Editing a nanobody against a bacterial glycerol operon regulator

This site on the bacterial glycerol operon regulatory protein asks a binder to satisfy several kinds of chemistry at once. A helix mixes hydrophobic and polar side chains, a neighbouring strand carries a negative charge, and an acidic loop offers backbone groups for hydrogen bonding.

Target sequence: MAAKATSSIQVITRVSRLLDTIAAHDEPVSLKTLAHTTSLHPSTAFRILASLIEHGFVERSSTGHYQLGVRLFQLSHCIHHRFDLRHETRPILERPHEPPAGKVSG

Starting nanobody: QVQLQESGGGLVQPGGSLRLSCAASGSDFKILSMGWYRQDPGKGRELVALIYRAGGPLYAGSVKGRFTISRDNAKNTVYLEMSSLKPEDTAVYYCNAVVRVGIRRFEQFWGQGTQVTVSS

In silico complex, binder last:
Amino acid sequence: MAAKATSSIQVITRVSRLLDTIAAHDEPVSLKTLAHTTSLHPSTAFRILASLIEHGFVERSSTGHYQLGVRLFQLSHCIHHRFDLRHETRPILERPHEPPAGKVSG
Amino acid sequence: QVQLQESGGGLVQPGGSLRLSCAASGSDFKILSMGWYRQDPGKGRELVALIYRAGGPLYAGSVKGRFTISRDNAKNTVYLEMSSLKPEDTAVYYCNAVVRVGIRRFEQFWGQGTQVTVSS
């Protein structure tokens, strides 16, 4: 009986919590804060964050703290939706250099 | 800010090949990803291929196996090698670059587009 696999894959839960914690802050987050908030040993959080950085989900700031990475931005753009046309910004609409409205997520 | 210059579009017969190039310039920001999107008249812009600074490429399913994206970090340039071209690939191809402008904010920059036409 594979009881260990019944609820969740632990590393995914830890990743989700780390990302959520970073997203909740208005400035890049220290390792200490991330480990404490997620109840991880700092060494475990460090290793997971290093993997997230390698894959573009997390990036380090100039002070060595952690912020959300560009891969999340790009993935969100692959999720297009019944997106409305009124959610347009000037850089998107002004010039031929910018895409027509209606492609972005919303 | 970031300025993107596309080149390499044109008219080609079905089954032919083209190489698109996009050079980025004029930025103090580190470009975190570059890629290609395309658009038919009256349709939304669709992803073709992306390449991240720290990761491997992503392709739309319709082009996987036929198109290859690559980048030259020294020249800050991205390439799209298109082979086995089909009439359905006819579109304006736009270069895209993404930079970080704040902790939670990314900004996209787009080229003017280059026409690719696949027709006899």
């Amino acid at each position: 009986m594979a009881a260990k696999a019944t609820s969740s894959i632990q590393v995914i839960t830890r990743v989700s919590r780390l990302l959520d914690t970073i997203a909740a802050h208005d400035e890049p987050v220290s390792l200490k804060t991330l480990a404490h908030t997620t109840s991880l040993h700092p060494s475990t959080a460090f290793r997971i964050l290093a993997s997230l950085i390698e894959h573009g989900f997390v990036e380090r700031s100039s002070t060595g703290h952690y912020q959300l990475g560009v891969r999340l931005f790009q993935l969100s753009h692959c999720i297009h939706h019944r997106f409305d046309l009124r959610h347009e910004t000037r850089p998107i609409l002004e010039r031929p250099h910018e895409p027509p409205a209606g492609k972005v997520s919303g | 800010q970031v300025q993107l210059q596309e080149s390499g579009g044109g008219l080609v017969q079905p089954g032919g090949s083209l190489r698109l190039s996009c050079a980025a310039s004029g930025s103090d920001f580190k470009i975190l990803s570059m890629g290609w999107y395309r658009q038919d008249p009256g349709k939304g812009r669709e992803l073709v291929a992306l390449i991240y600074r720290a990761g491997g490429p992503l392709y739309a399913g319709s082009v996987k196996g036929r198109f290859t994206i690559s980048r030259d970090n020294a020249k800050n340039t991205v390439y799209l090698e298109m082979s086995s071209l089909k009439p359905e690939d006819t579109a304006v191809y736009y270069c895209n670059a993404v930079v970080r402008v704040g902790i939670r904010r990314f900004e996209q920059f787009w080229g003017q587009g280059t026409q690719v036409t696949v027709s006899s």

Every structure here is computed, and each gain, loss or tie is an estimate rather than a measurement. Numbering runs sequentially along each chain, without an antibody numbering scheme. Edits always refer to the binder, and each candidate is built from and compared with the incumbent, the best design so far.

At the start, the binder's CDR1 and CDR2 lie along the target helix around V70 and Q74. Its CDR3 reaches from that helix past the target's E59 to the loop around D26.

The first candidate, L50P in CDR2, ranks about level with the incumbent. Leucine rests against the target's Q74, while proline keeps no consistent contact and the binder repositions. That leucine contact appears dispensable, but the edit is not kept.

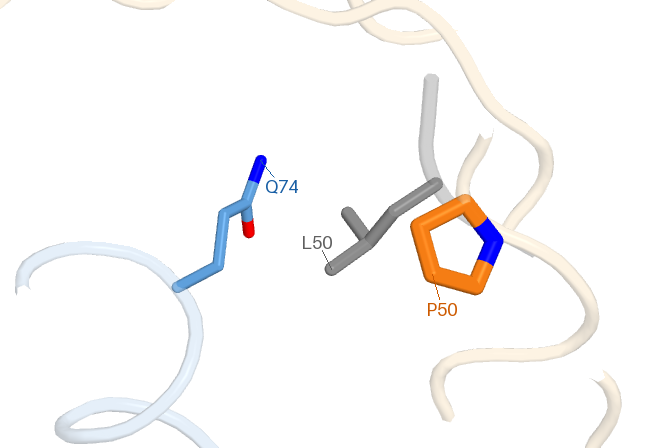
L50P beside the target's Q74, with the old side chain gray, the new one orange and target residues blue. These views use one predicted model apiece and draw its polar contacts as dashes; the discussion ignores those that don't recur across predictions.

Q108A in CDR3 leaves predicted affinity essentially unchanged. Alanine gives up glutamine's contact with the target's F73, but the binder moves and its framework Y37 meets the target's H77, perhaps compensating. Glutamine stays.

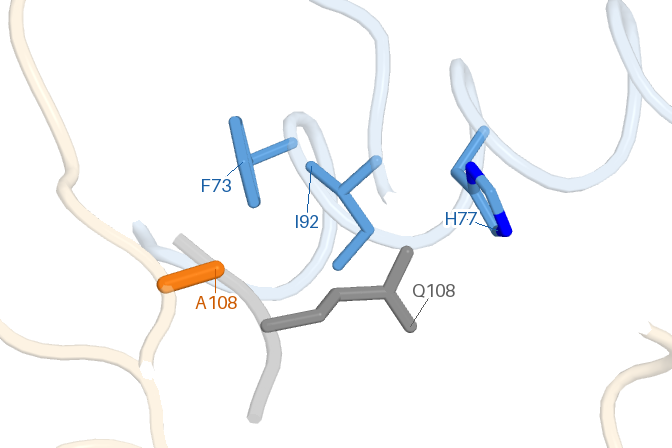
Q108A with the target's F73, H77 and I92.

With S33K in CDR1, predicted affinity falls sharply. Serine hydrogen-bonds to the target's Q74, and the lysine variant cannot be placed reliably. A long, charged side chain probably fits poorly where a small hydroxyl meets the helix.

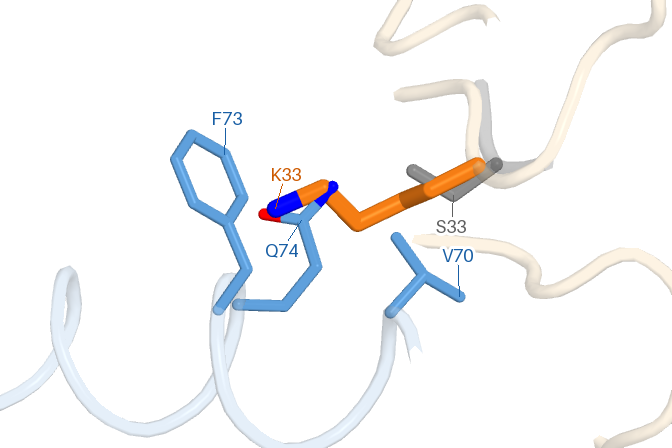
S33K laid onto the incumbent's pose, near the target's V70, F73 and Q74.

R104L in CDR3 is predicted to bind more weakly. Arginine hydrogen-bonds to the backbone of the target's A23 and H25 and forms a salt bridge with D26. Leucine's side chain can do neither, which may explain the loss, although its placement is uncertain.

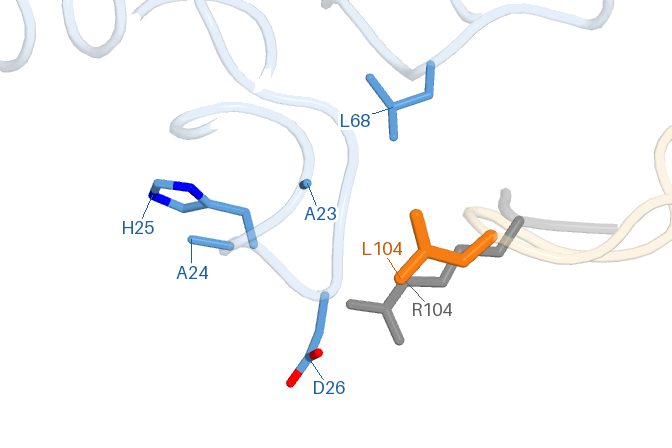
R104L with the target's A23, H25, D26 and L68.

A54H in CDR2 scores on a par with the incumbent. Alanine grazes the target's I53 and E54. Histidine, in an adjusted pose, also brushes H55 and G56, but the extra bulk makes no firm contact and is not adopted.

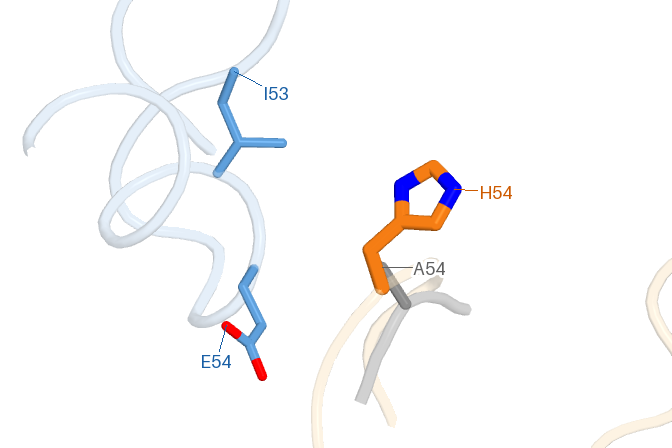
A54H near the target's I53 and E54.

Y52W in CDR2 together with R104Y gives neither a predicted gain nor a loss. Tyrosine 52 lies against the target's V70, R71 and Q74, whereas tryptophan, with the binder shifted, meets H55, G56 and R71. The new tyrosine 104 loses the D26 salt bridge but hydrogen-bonds to the target backbone at I22, A23 and H25 and leans on L68. This suggests that position 104 can do without a charge, though the two edits could offset each other. Neither is kept.

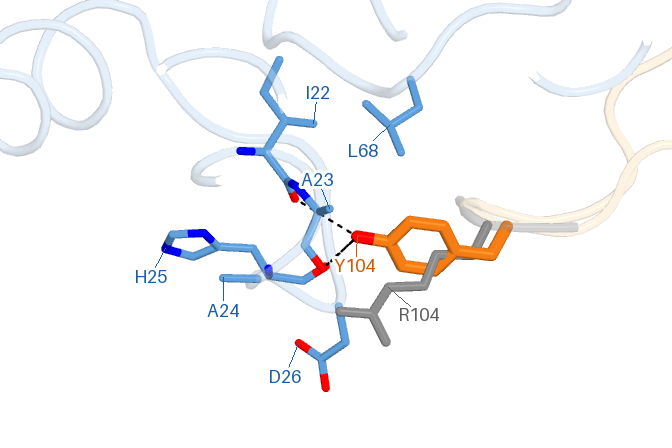
R104Y with the target's I22, A23, H25, D26 and L68.

The candidate combining A54T with R100H in CDR3 ranks far lower. The binder's R100 forms a salt bridge with the target's E59, lies along Q67 and hydrogen-bonds to the L68 backbone. No dependable complex emerges for the variant. Histidine, shorter and mostly neutral, is the likelier cause, but threonine may contribute.

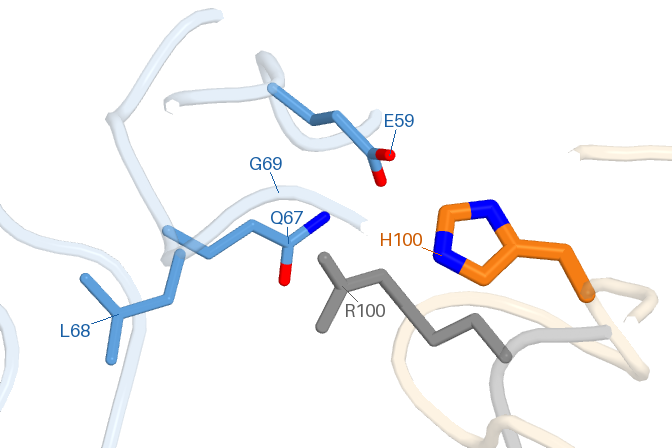
R100H overlaid on the incumbent's pose, with the target's E59, Q67 and L68.

Pairing R100I with F106R, also in CDR3, brings a large predicted loss. The binder's F106 covers the target's G69, V70 and F73. The pair removes the charge facing E59 and puts one against a hydrophobic patch. Either could explain why the model finds no convincing arrangement.

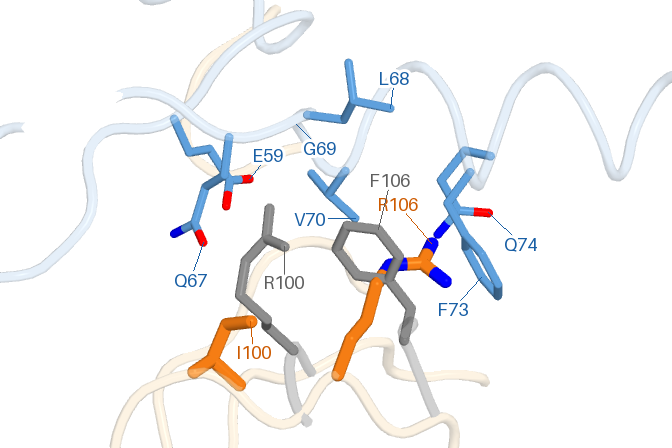
R100I and F106R laid onto the incumbent's pose, with the target's E59, L68, V70 and F73.

R100Q with F106M scores far below the incumbent. These are milder substitutions, since glutamine still hydrogen-bonds and methionine is hydrophobic, yet the binding mode is unresolved. The missing charge, the missing ring or both may be responsible.

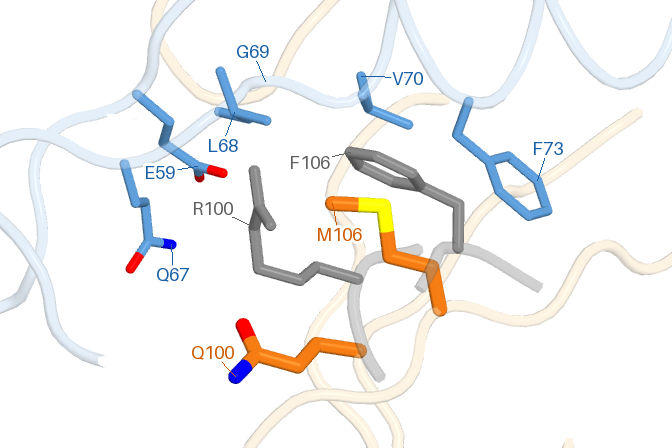
R100Q and F106M with the target's E59, Q67, V70 and F73.

L50Q with R100Q is predicted to bind much more weakly and has no trustworthy placement. Since position 50 tolerates proline and loss of its contact with the target's Q74, suspicion falls on removing arginine from beside E59, though that edit is not isolated.

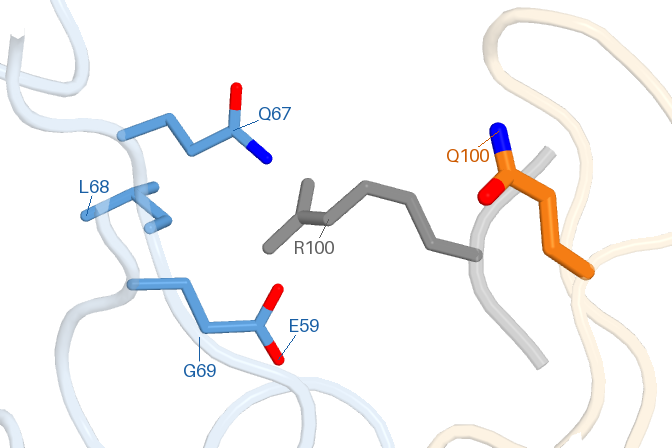
R100Q with the target's E59, Q67 and L68.

I103T with R104N, both in CDR3, ranks higher. Threonine keeps isoleucine's contacts with the target's D26, E27 and P28, and its hydroxyl may suit that acidic loop. Asparagine gives up the salt bridge, hydrogen-bonds to the target backbone at I22, H25 and L68, and nestles against L68. Its compact amide plausibly links the two stretches of backbone well. The binder also shifts, bringing its Q108 onto the target's H77. The edits share the credit, and this candidate becomes the incumbent.

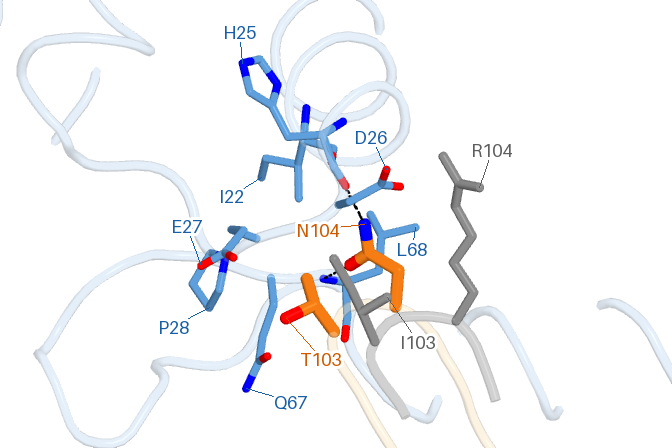
I103T and R104N with the target's I22, H25, D26, E27, P28 and L68.

L58I in CDR2 makes no appreciable difference to the ranking. Leucine only skims the target's C78, and isoleucine has no lasting partner. A change in pose also separates the binder's Q108 from the target's H77, at no evident cost. Leucine is retained.

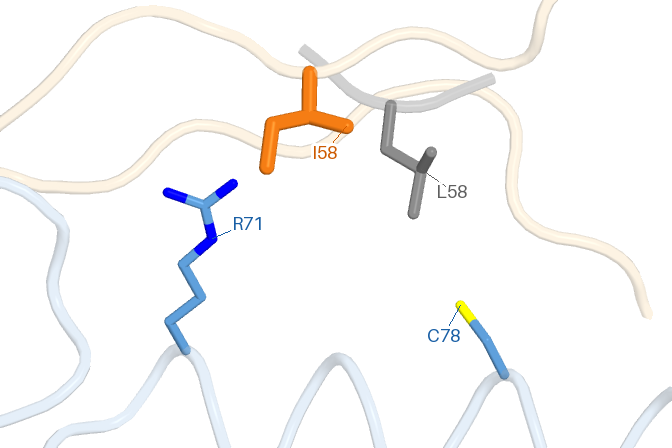
L58I near the target's R71 and C78.

Predicted affinity falls steeply for T103D with F106Y. Aspartate would put a negative charge beside the target's D26 and E27, and tyrosine would add a hydroxyl at the patch around V70 and F73. Without a credible pose, both remain possible explanations.

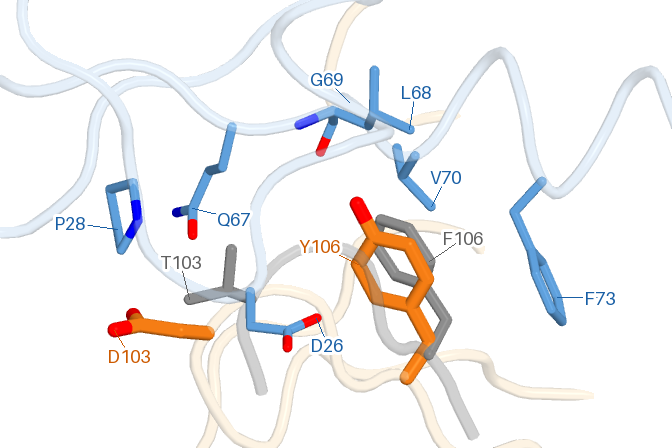
T103D and F106Y overlaid on the incumbent's pose, with the target's D26, P28, V70 and F73.

L50V with R100K ranks well below the incumbent, a large loss that leaves the docking uncertain. Lysine keeps the positive charge but lacks arginine's flat group of several hydrogen-bond donors. Engaging the target's E59 and L68 backbone together may require that group, although valine's part is unknown.

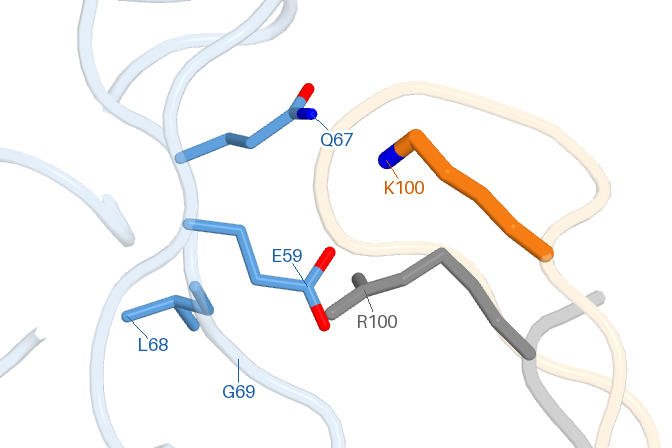
R100K with the target's E59, Q67 and L68.

Y52M with R53S in CDR2 is predicted to bind more tightly. In the incumbent, tyrosine contacts the target's R71 and Q74; methionine keeps both and adds V70. Arginine 53 has no regular partner, and serine just reaches the target's E59. The binder resettles, and its Q108 leaves the target's H77. A flexible methionine may follow the helix better, and serine removes a positive charge from near the target's R71, but their effects cannot be separated. Both edits carry forward.

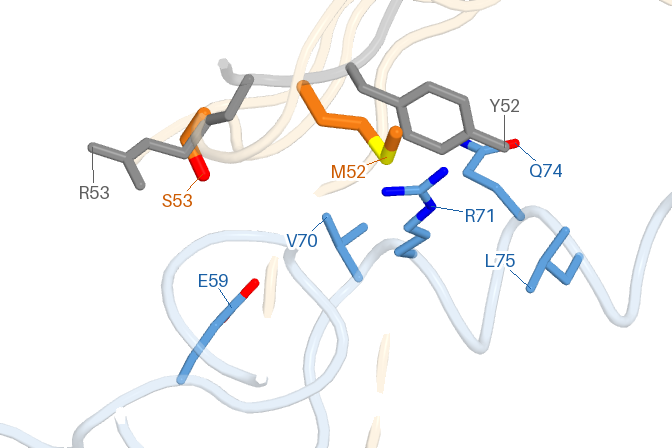
Y52M and R53S with the target's E59, V70, R71 and Q74.

N104V with F106V produces a large predicted loss and no reliable complex. Valine cannot reproduce asparagine's side-chain hydrogen bonds to the target backbone, and at position 106 it would cover less of the target's V70 and F73.

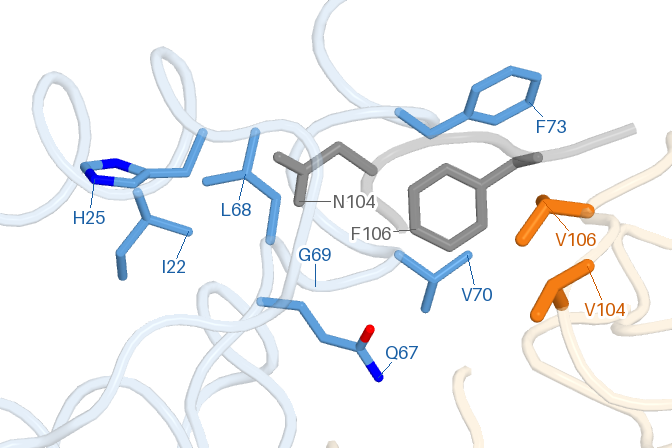
N104V and F106V laid onto the incumbent's pose, with the target's I22, H25, L68, V70 and F73.

The candidate carrying N104R and F106L scores far below the incumbent, with its orientation undetermined. Arginine 104 is accommodated in the starting design, which points toward the loss of the ring against the target's F73. However, reverting position 104 may also undo some of the earlier gain.

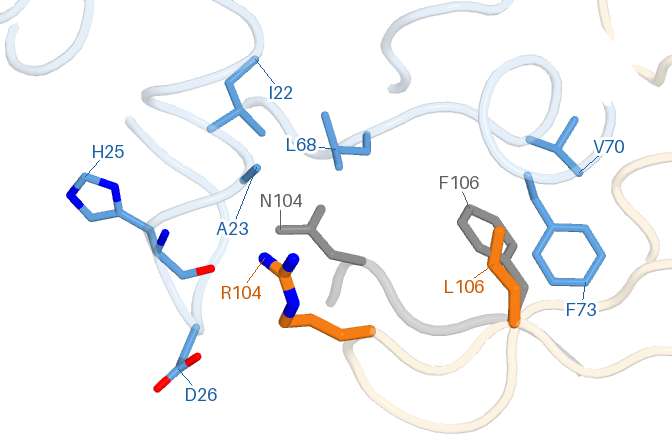
N104R and F106L overlaid on the incumbent's pose, with the target's H25, D26, V70 and F73.

T103M with F106Q ranks much lower. Methionine would add length against the target's D26 to P28 loop, and glutamine would put a polar amide on the hydrophobic patch. The latter seems the poorer match, but there is no firm pose to confirm it.

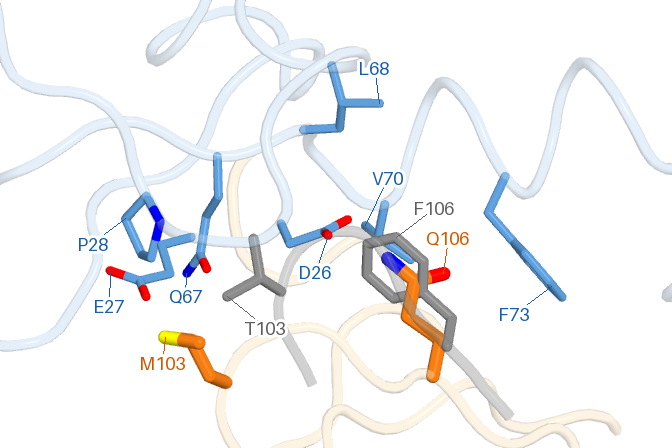
T103M and F106Q laid onto the incumbent's pose, with the target's D26, P28, V70 and F73.

With A54G, predicted affinity rises. Alanine makes only glancing contact with the target from I53 to G56, whereas glycine's backbone hydrogen-bonds to the target's R71. As the binder moves, its Y37 gains a hydrogen bond to the target's H77, and its I51 backbone gains one to Q74. The binder's M52 trades the target's V70 for L75. Glycine's small size and flexibility probably let CDR2 settle against the helix, which histidine's added bulk does not achieve. The edit is kept.

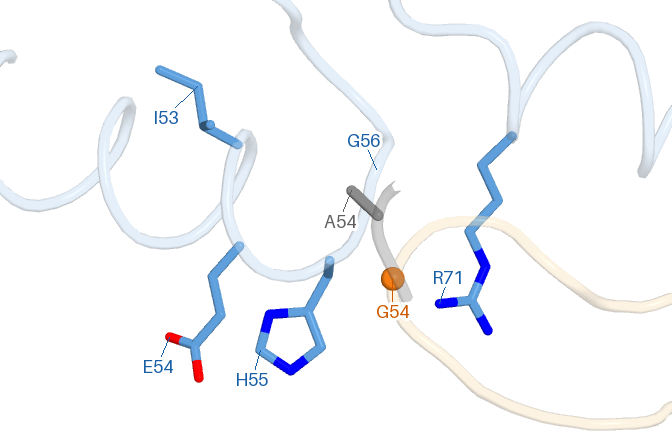
A54G with the target's I53, E54, H55, G56 and R71.

This incumbent is the best design overall. It carries Y52M, R53S, A54G, I103T and R104N, ranks far higher than the start, and has a confidently modelled interface.

Final nanobody: QVQLQESGGGLVQPGGSLRLSCAASGSDFKILSMGWYRQDPGKGRELVALIMSGGGPLYAGSVKGRFTISRDNAKNTVYLEMSSLKPEDTAVYYCNAVVRVGTNRFEQFWGQGTQVTVSS

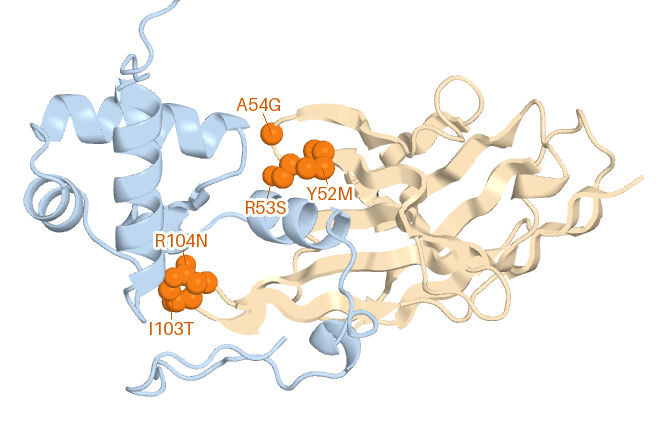
The whole final complex, with the target pale blue, the binder pale orange and side chains that differ from the start as orange spheres.

The predictions favor keeping binder R100 against the target's E59 and L68 backbone, and binder F106 over the target's G69, V70 and F73, supported by binder V98. Every candidate replacing R100 or F106 ranks far lower, even with similar side chains, though each also carries a second edit. At the target's acidic loop they favor binder T103 with N104, neutral polar residues, the latter bonding to backbone. Aliphatic residues at 104, and probably an acid at 103, are best avoided.

Along the helix, the predictions favor a small hydrogen-bonding residue at binder position 33, where lysine is costly, and flexible M52 followed by small S53 and G54, whose backbones engage the target's R71 and, for S53, Q74. Binder positions 50, 58 and 108 appear more forgiving, and extra bulk at 54 brings no predicted benefit.